# Designing a minibinder against a Pseudomonadota oxidoreductase

Target oxidoreductase: MEGKVAIVTGSATGVGAATAVLLAKKGCNVVINYTRSEEEAISTSKLVEEQNVECIVVKANVAIDQECKAMVQAAIDKWGRIDYLVNNAGKTKFNPFQNLEDYLLKIF

Starting binder: GEINVKVLSKKSSIEELAEKIVKFLDMFPEQEISISEDEDKPDTYTVKGKVENEEILKEFKEIFS

Predicted complex (target, then binder):
Amino acid sequence: MEGKVAIVTGSATGVGAATAVLLAKKGCNVVINYTRSEEEAISTSKLVEEQNVECIVVKANVAIDQECKAMVQAAIDKWGRIDYLVNNAGKTKFNPFQNLEDYLLKIF
Amino acid sequence: GEINVKVLSKKSSIEELAEKIVKFLDMFPEQEISISEDEDKPDTYTVKGKVENEEILKEFKEIFS
Repeated sequence: MEGKVAIVTGSATGVGAATAVLLAKKGCNVVINYTRSEEEAISTSKLVEEQNVECIVVKANVAIDQECKAMVQAAIDKWGRIDYLVNNAGKTKFNPFQNLEDYLLKIF
Repeated sequence: GEINVKVLSKKSSIEELAEKIVKFLDMFPEQEISISEDEDKPDTYTVKGKVENEEILKEFKEIFS
């Protein structure tokens, strides 16, 4: 995964944070995403950076298409690519997948 | 075509689930994984993937079963 780029939504805590750190251990650069848990997102980003990879922290509600596009654009602006999407911020209800996924399909 | 596969993870630790996610993504670049906690079973996770062929589907099932 060295030099690749992942977006992990809802990655301030829990499964998202664990996934982000593990991706970083594999050499992946990571977008950390949060809606409310800024302090935890910053803490997770430091754990990611300790793996000698790059990280950005993005506040975005993935149910809002404009915020998803801005998050994807931030990753493209920094690294020029997106290789993995871990959609963890979504609930079992169906809106967040479609917004972020549609945008990523346009890029790839 | 795209195939959406719902896989119920048993009482896996957060770390074990994260390891499975990363293993799958390492095998199949450009894949999306979606995770949600089951509201009725709070220690159970649903993992969804966009699976485009039978090889990817087989590995998805093996990893997340």

All structures and effects on binding described here are computed predictions, not measurements.

## Helix 1 and the strands

The first design is E2Y+L17K. Binder E2 has no steady target contact, and L17 rests against target V15. With these changes, the binder is predicted to bind about equally well, and they are not kept. Y2 reaches target Q98, K17 still meets V15, and the pose shifts, so gains and losses may cancel.

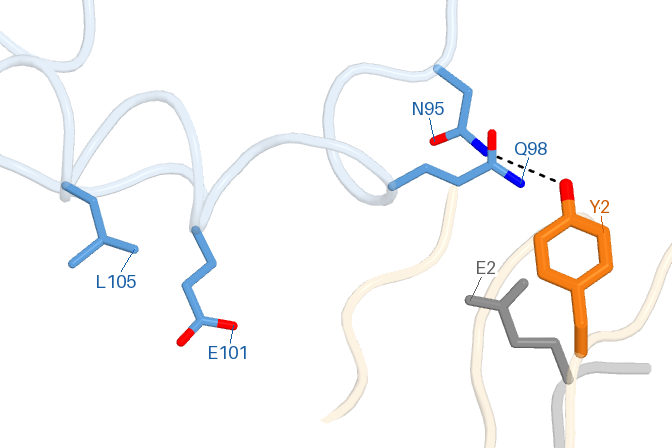
E2Y near target N95, Q98, E101 and L105, with the old side chain gray, the new one orange and target residues blue. In every panel, a dashed line is a polar contact in that particular model; only those that persist from model to model count as bonds in the text.

In I33S+K50I, binder I33 starts with backbone hydrogen bonds to target L85 and N87, and K50 with a salt bridge to target E101. Following these changes, predicted binding is weaker. S33 only grazes L85, and I50 touches E101 without a charge to offer. Lost strand pairing or the lost salt bridge could be responsible.

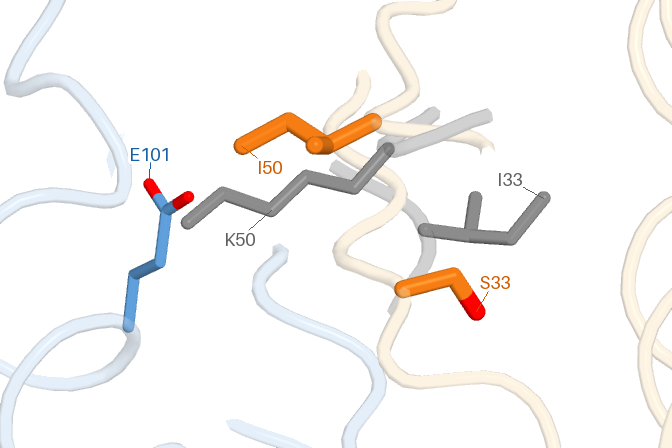
I33S+K50I by target E101, with the old binder laid onto the new pose.

E19D+K48E alters binder E19, which lies against target L22, and K48, which has no steady contact. This design is predicted to bind about as strongly as the best design so far, and is set aside. The shorter D19 hardly reaches L22, suggesting that this contact matters little.

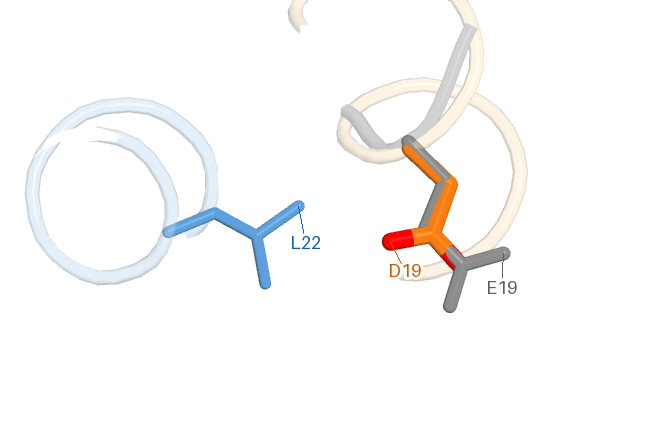
E19D beside target L22.

## The loop and strand 2

P29D+I35V changes binder P29, which brushes target D83 and Y84, and I35, whose backbone bonds to target N87. Binding is predicted to improve, and both changes carry forward. D29 forms a salt bridge and a backbone hydrogen bond with target K4, while V35 keeps the N87 bond. Binder Q31 now pairs with the backbone of target D83 and L85, and I33 meets target V86. Charge pairing and longer strand pairing plausibly help, though neither change is tested alone.

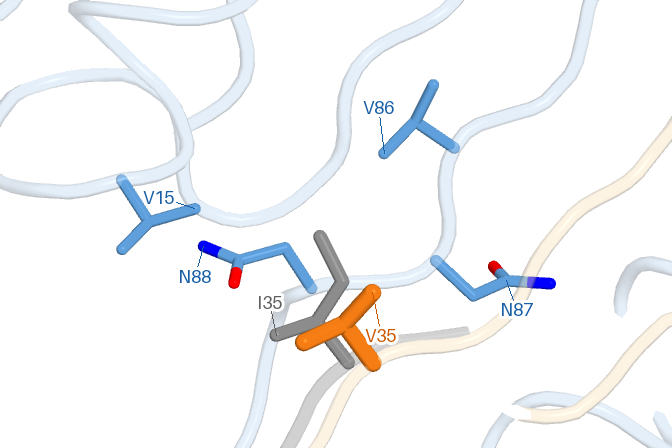
I35V among target V15, V86, N87 and N88.

D29E+I33A replaces the binder residues touching target K4 and V86, respectively. The complex is predicted to form far less readily. The pose shifts, E29 has no steady contact, and A33 keeps its backbone bonds but loses V86. Charge alone may not suffice at 29, and alanine may be too small at 33.

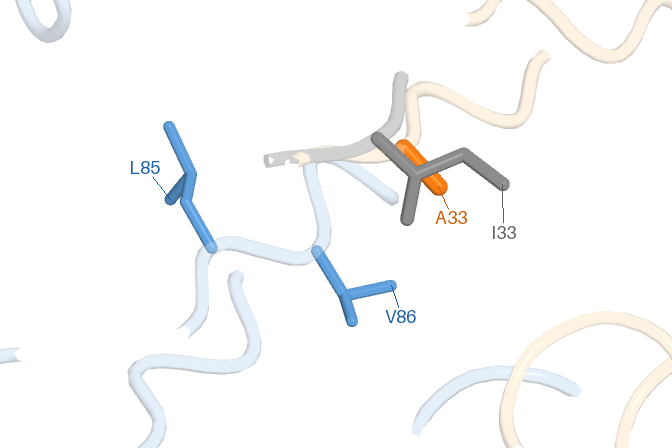
I33A beside target L85 and V86.

E19Q+D26P alters binder E19, against target L22, and D26, which touches target M1 and forms a salt bridge with K26. The variant is dropped, with weaker predicted binding. Q19 retains L22, while P26 touches M1 and Y84 without the salt bridge. The binder's D29 salt bridge and Q31 bond to target D83 also disappear, perhaps because proline distorts the helix end.

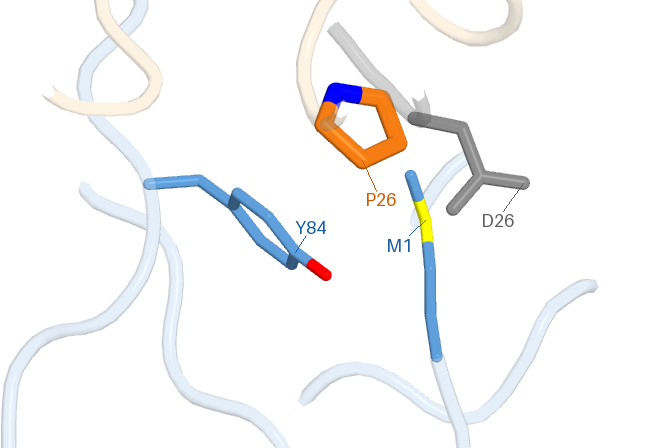
D26P by target M1 and Y84, with the old binder laid onto the new pose.

L17Q+I33A changes binder L17, on target V15, and I33, which pairs with the target strand and contacts V86. If these changes are made, the binder is expected to bind far worse. Q17 still meets V15, but the strand slips by two residues: A33 now pairs with target D83 and L85, and the salt bridge to K4 is lost. Both I33A designs move, suggesting that isoleucine holds the strand in register.

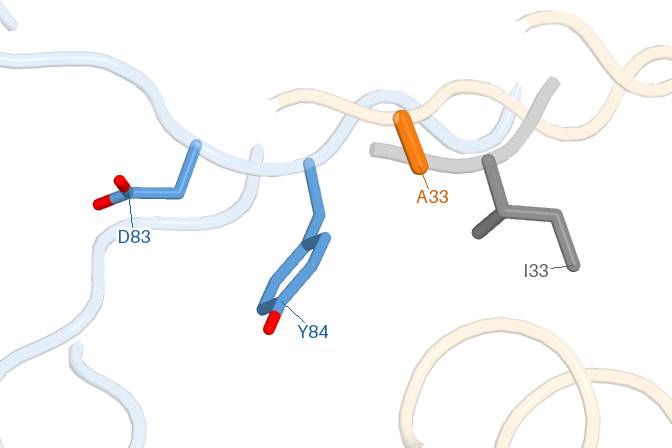
I33A by target D83 and Y84, with the old binder laid onto the new pose.

## Helix 1 and the strand edge

In I14D+S34D, binder I14 initially contacts target G14 and V15, and S34 contacts F97. Following these changes, the binder is predicted to bind more strongly, and both are kept. D14 holds the same contacts, D34 meets target N87, and binder E30 reaches target D83. Aspartate may suit the polar N87, and at 14 it may stabilize the start of the helix.

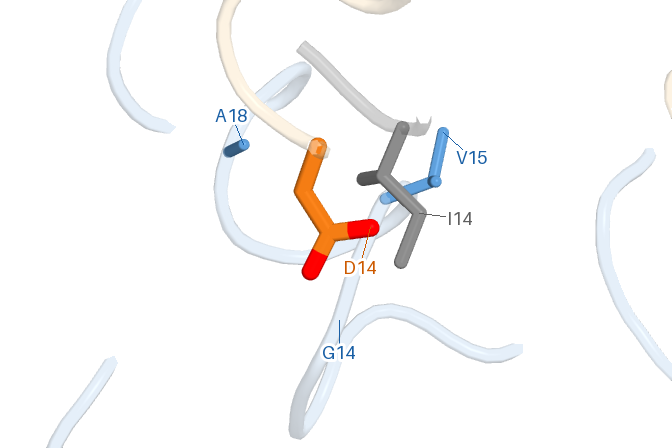
I14D near target G14, V15 and A18.

E15L+F28L replaces binder E15, which skims target A18, and F28, which has a backbone hydrogen bond to target Y84. Predicted binding is stronger than for the best design so far, and both changes carry forward. L15 lies against target L22, and L28 retains the Y84 bond. Binder L25 also bonds to Y84, and K50 forms a salt bridge with target E101. The leucine pairing probably adds hydrophobic burial, though F28L may contribute.

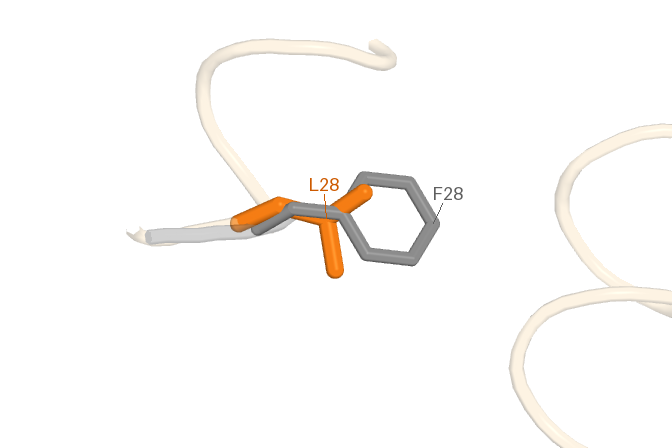
F28L, with no target residue close enough to be drawn.

## Strand 2 and its surroundings

I21L+Q31L alters binder I21, against target V86, and Q31, backbone-paired with target D83 and L85. Binding would probably be severely compromised. L21 leaves V86 and only brushes target V15 and T19, while L31 keeps its pairing and touches Y84. Leucine's different branching may fit poorly at 21, but either change could be responsible.

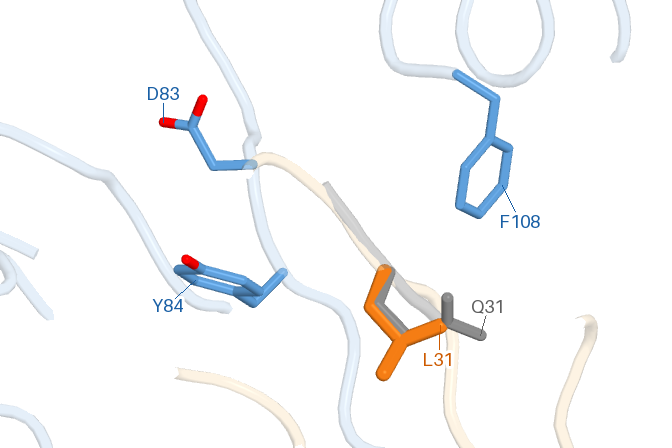
Q31L near target D83, Y84 and F108.

Q31L+Y45F changes the same binder glutamine along with Y45, which at this stage has no steady target contact. The modelled complex forms far less readily. No reliable pose emerges. Q31L is common to this loss and the previous one, although its backbone contacts do not explain why the side chain would matter.

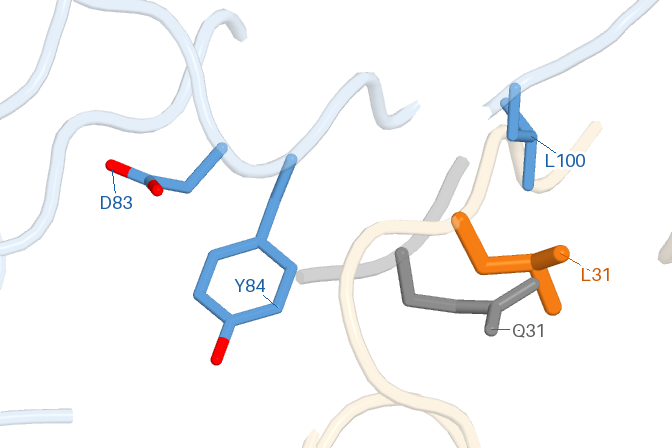
Q31L near target D83, Y84 and L100.

L17I+D29W replaces binder L17, on target V15, and D29, the partner of target K4. This variant is dropped, as predicted binding is far worse. Its placement is uncertain. Tryptophan cannot form the salt bridge, a plausible cause, though L17I may also hurt.

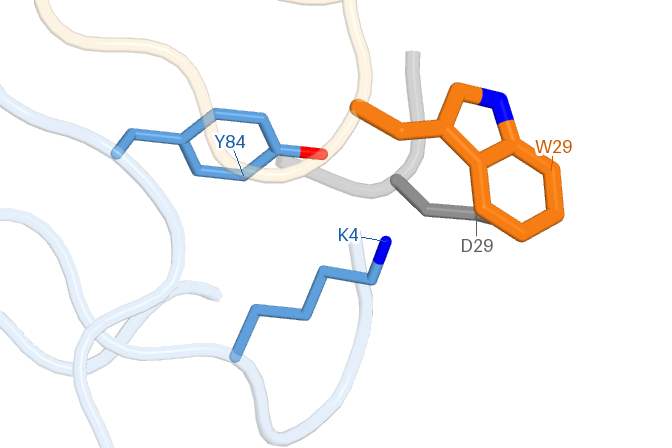
D29W by target K4 and Y84, with the variant laid onto the earlier design's pose.

Q31I+D34S alters strand-paired binder Q31 and D34, which here hydrogen-bonds to target N87 and touches F97. With these changes, the binder is expected to bind far worse. The model cannot place it confidently. Serine at 34 is compatible with earlier poses, so suspicion falls more on another hydrophobic residue at 31.

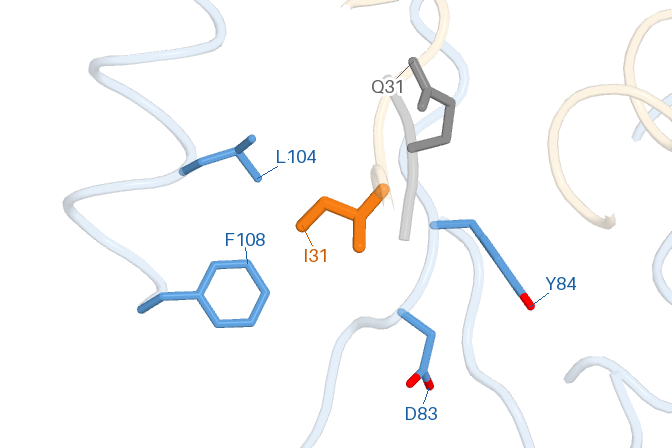
Q31I near target D83, Y84, L104 and F108.

## Helices and loops

In D14G+E30Q, binder D14 starts against target G14 and V15, and E30 against D83. Following these changes, computed binding is weaker. G14 of the binder scarcely reaches target V15, while Q30 touches target D83 and F108. Glycine offers less contact surface and may loosen the helix, although E30Q could share the cost.

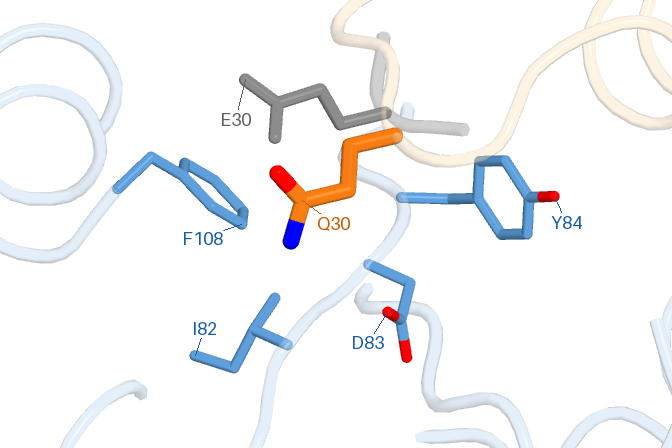
E30Q near target I82, D83, Y84 and F108.

E2M+I56L changes two binder residues without steady target contacts. Predicted binding about matches the best design so far, which stays unchanged. Neither new residue engages the target, consistent with the small effect, although the hydrogen bond from binder L25 to target Y84 disappears.

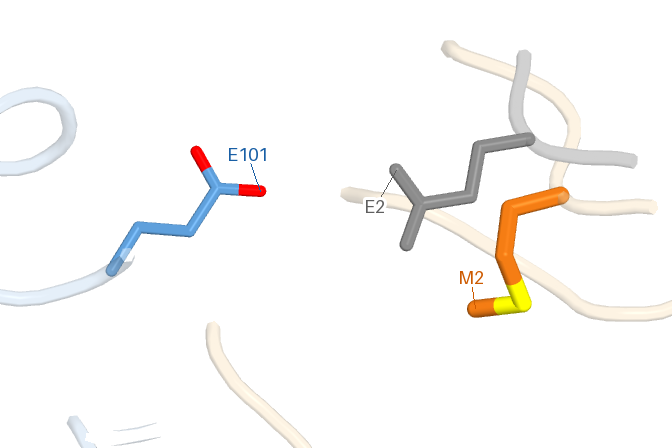
E2M near target E101.

L25D+E39D alters binder L25, which lies against target Y84 and has a backbone hydrogen bond to it, and E39, which touches target K91. Binding would probably be greatly compromised. No dependable pose is found. A charge in place of leucine against the aromatic ring is a likely cause, though shortening E39 may contribute.

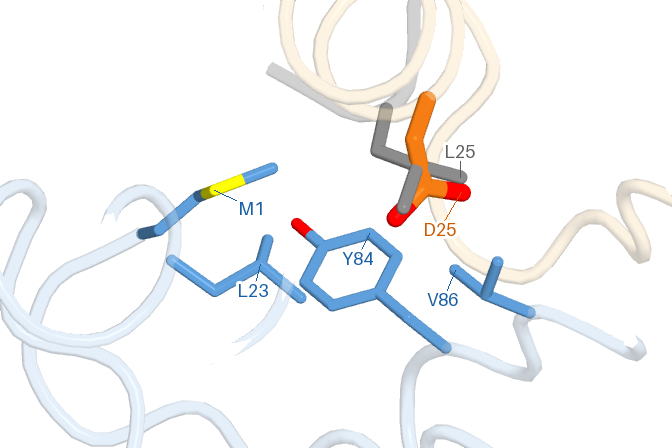
L25D near target M1, L23, Y84 and V86.

## The whole interface

The best design carries I14D+E15L+F28L+P29D+S34D+I35V. It is predicted to bind far better than the starting binder, with a confidently modelled interface.

Final binder: GEINVKVLSKKSSDLELAEKIVKFLDMLDEQEIDVSEDEDKPDTYTVKGKVENEEILKEFKEIFS

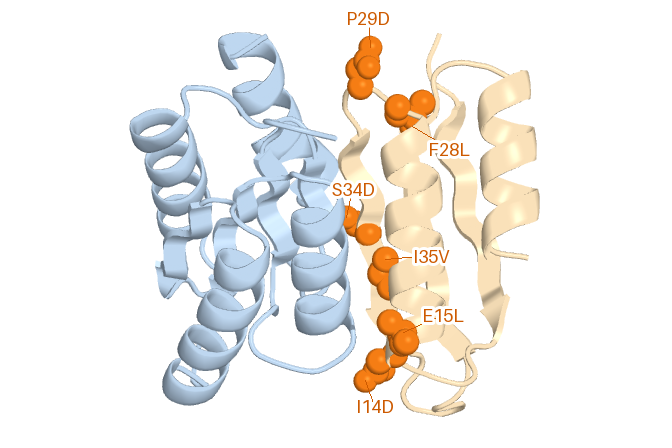
The final complex, with the target pale blue, the binder pale orange and side chains that differ from the start as orange spheres.

## What this target wants

The predictions favor a binder strand paired with target D83, L85 and N87 through the backbones of positions 31, 33 and 35. The preferred side chains are glutamine at 31, isoleucine at 33 to reach target V86, and aspartate at 34 beside target N87.

Alongside it, they favor a helix with a largely hydrophobic face: binder L15, A18, I21, V22 and L25 cover target A18, T19, L22, L23, Y84 and V86. Charged residues border this core, with binder D26, D29 and K50 pairing with target K26, K4 and E101, respectively. Binder D14 sits against target G14 and V15.

Because the changes come in pairs, individual effects remain inferences. The predictions argue against small residues at binder position 33, leucine or isoleucine at 31, and replacing D29. Single designs also caution against glycine at 14, leucine at 21, aspartate at 25 and proline at 26.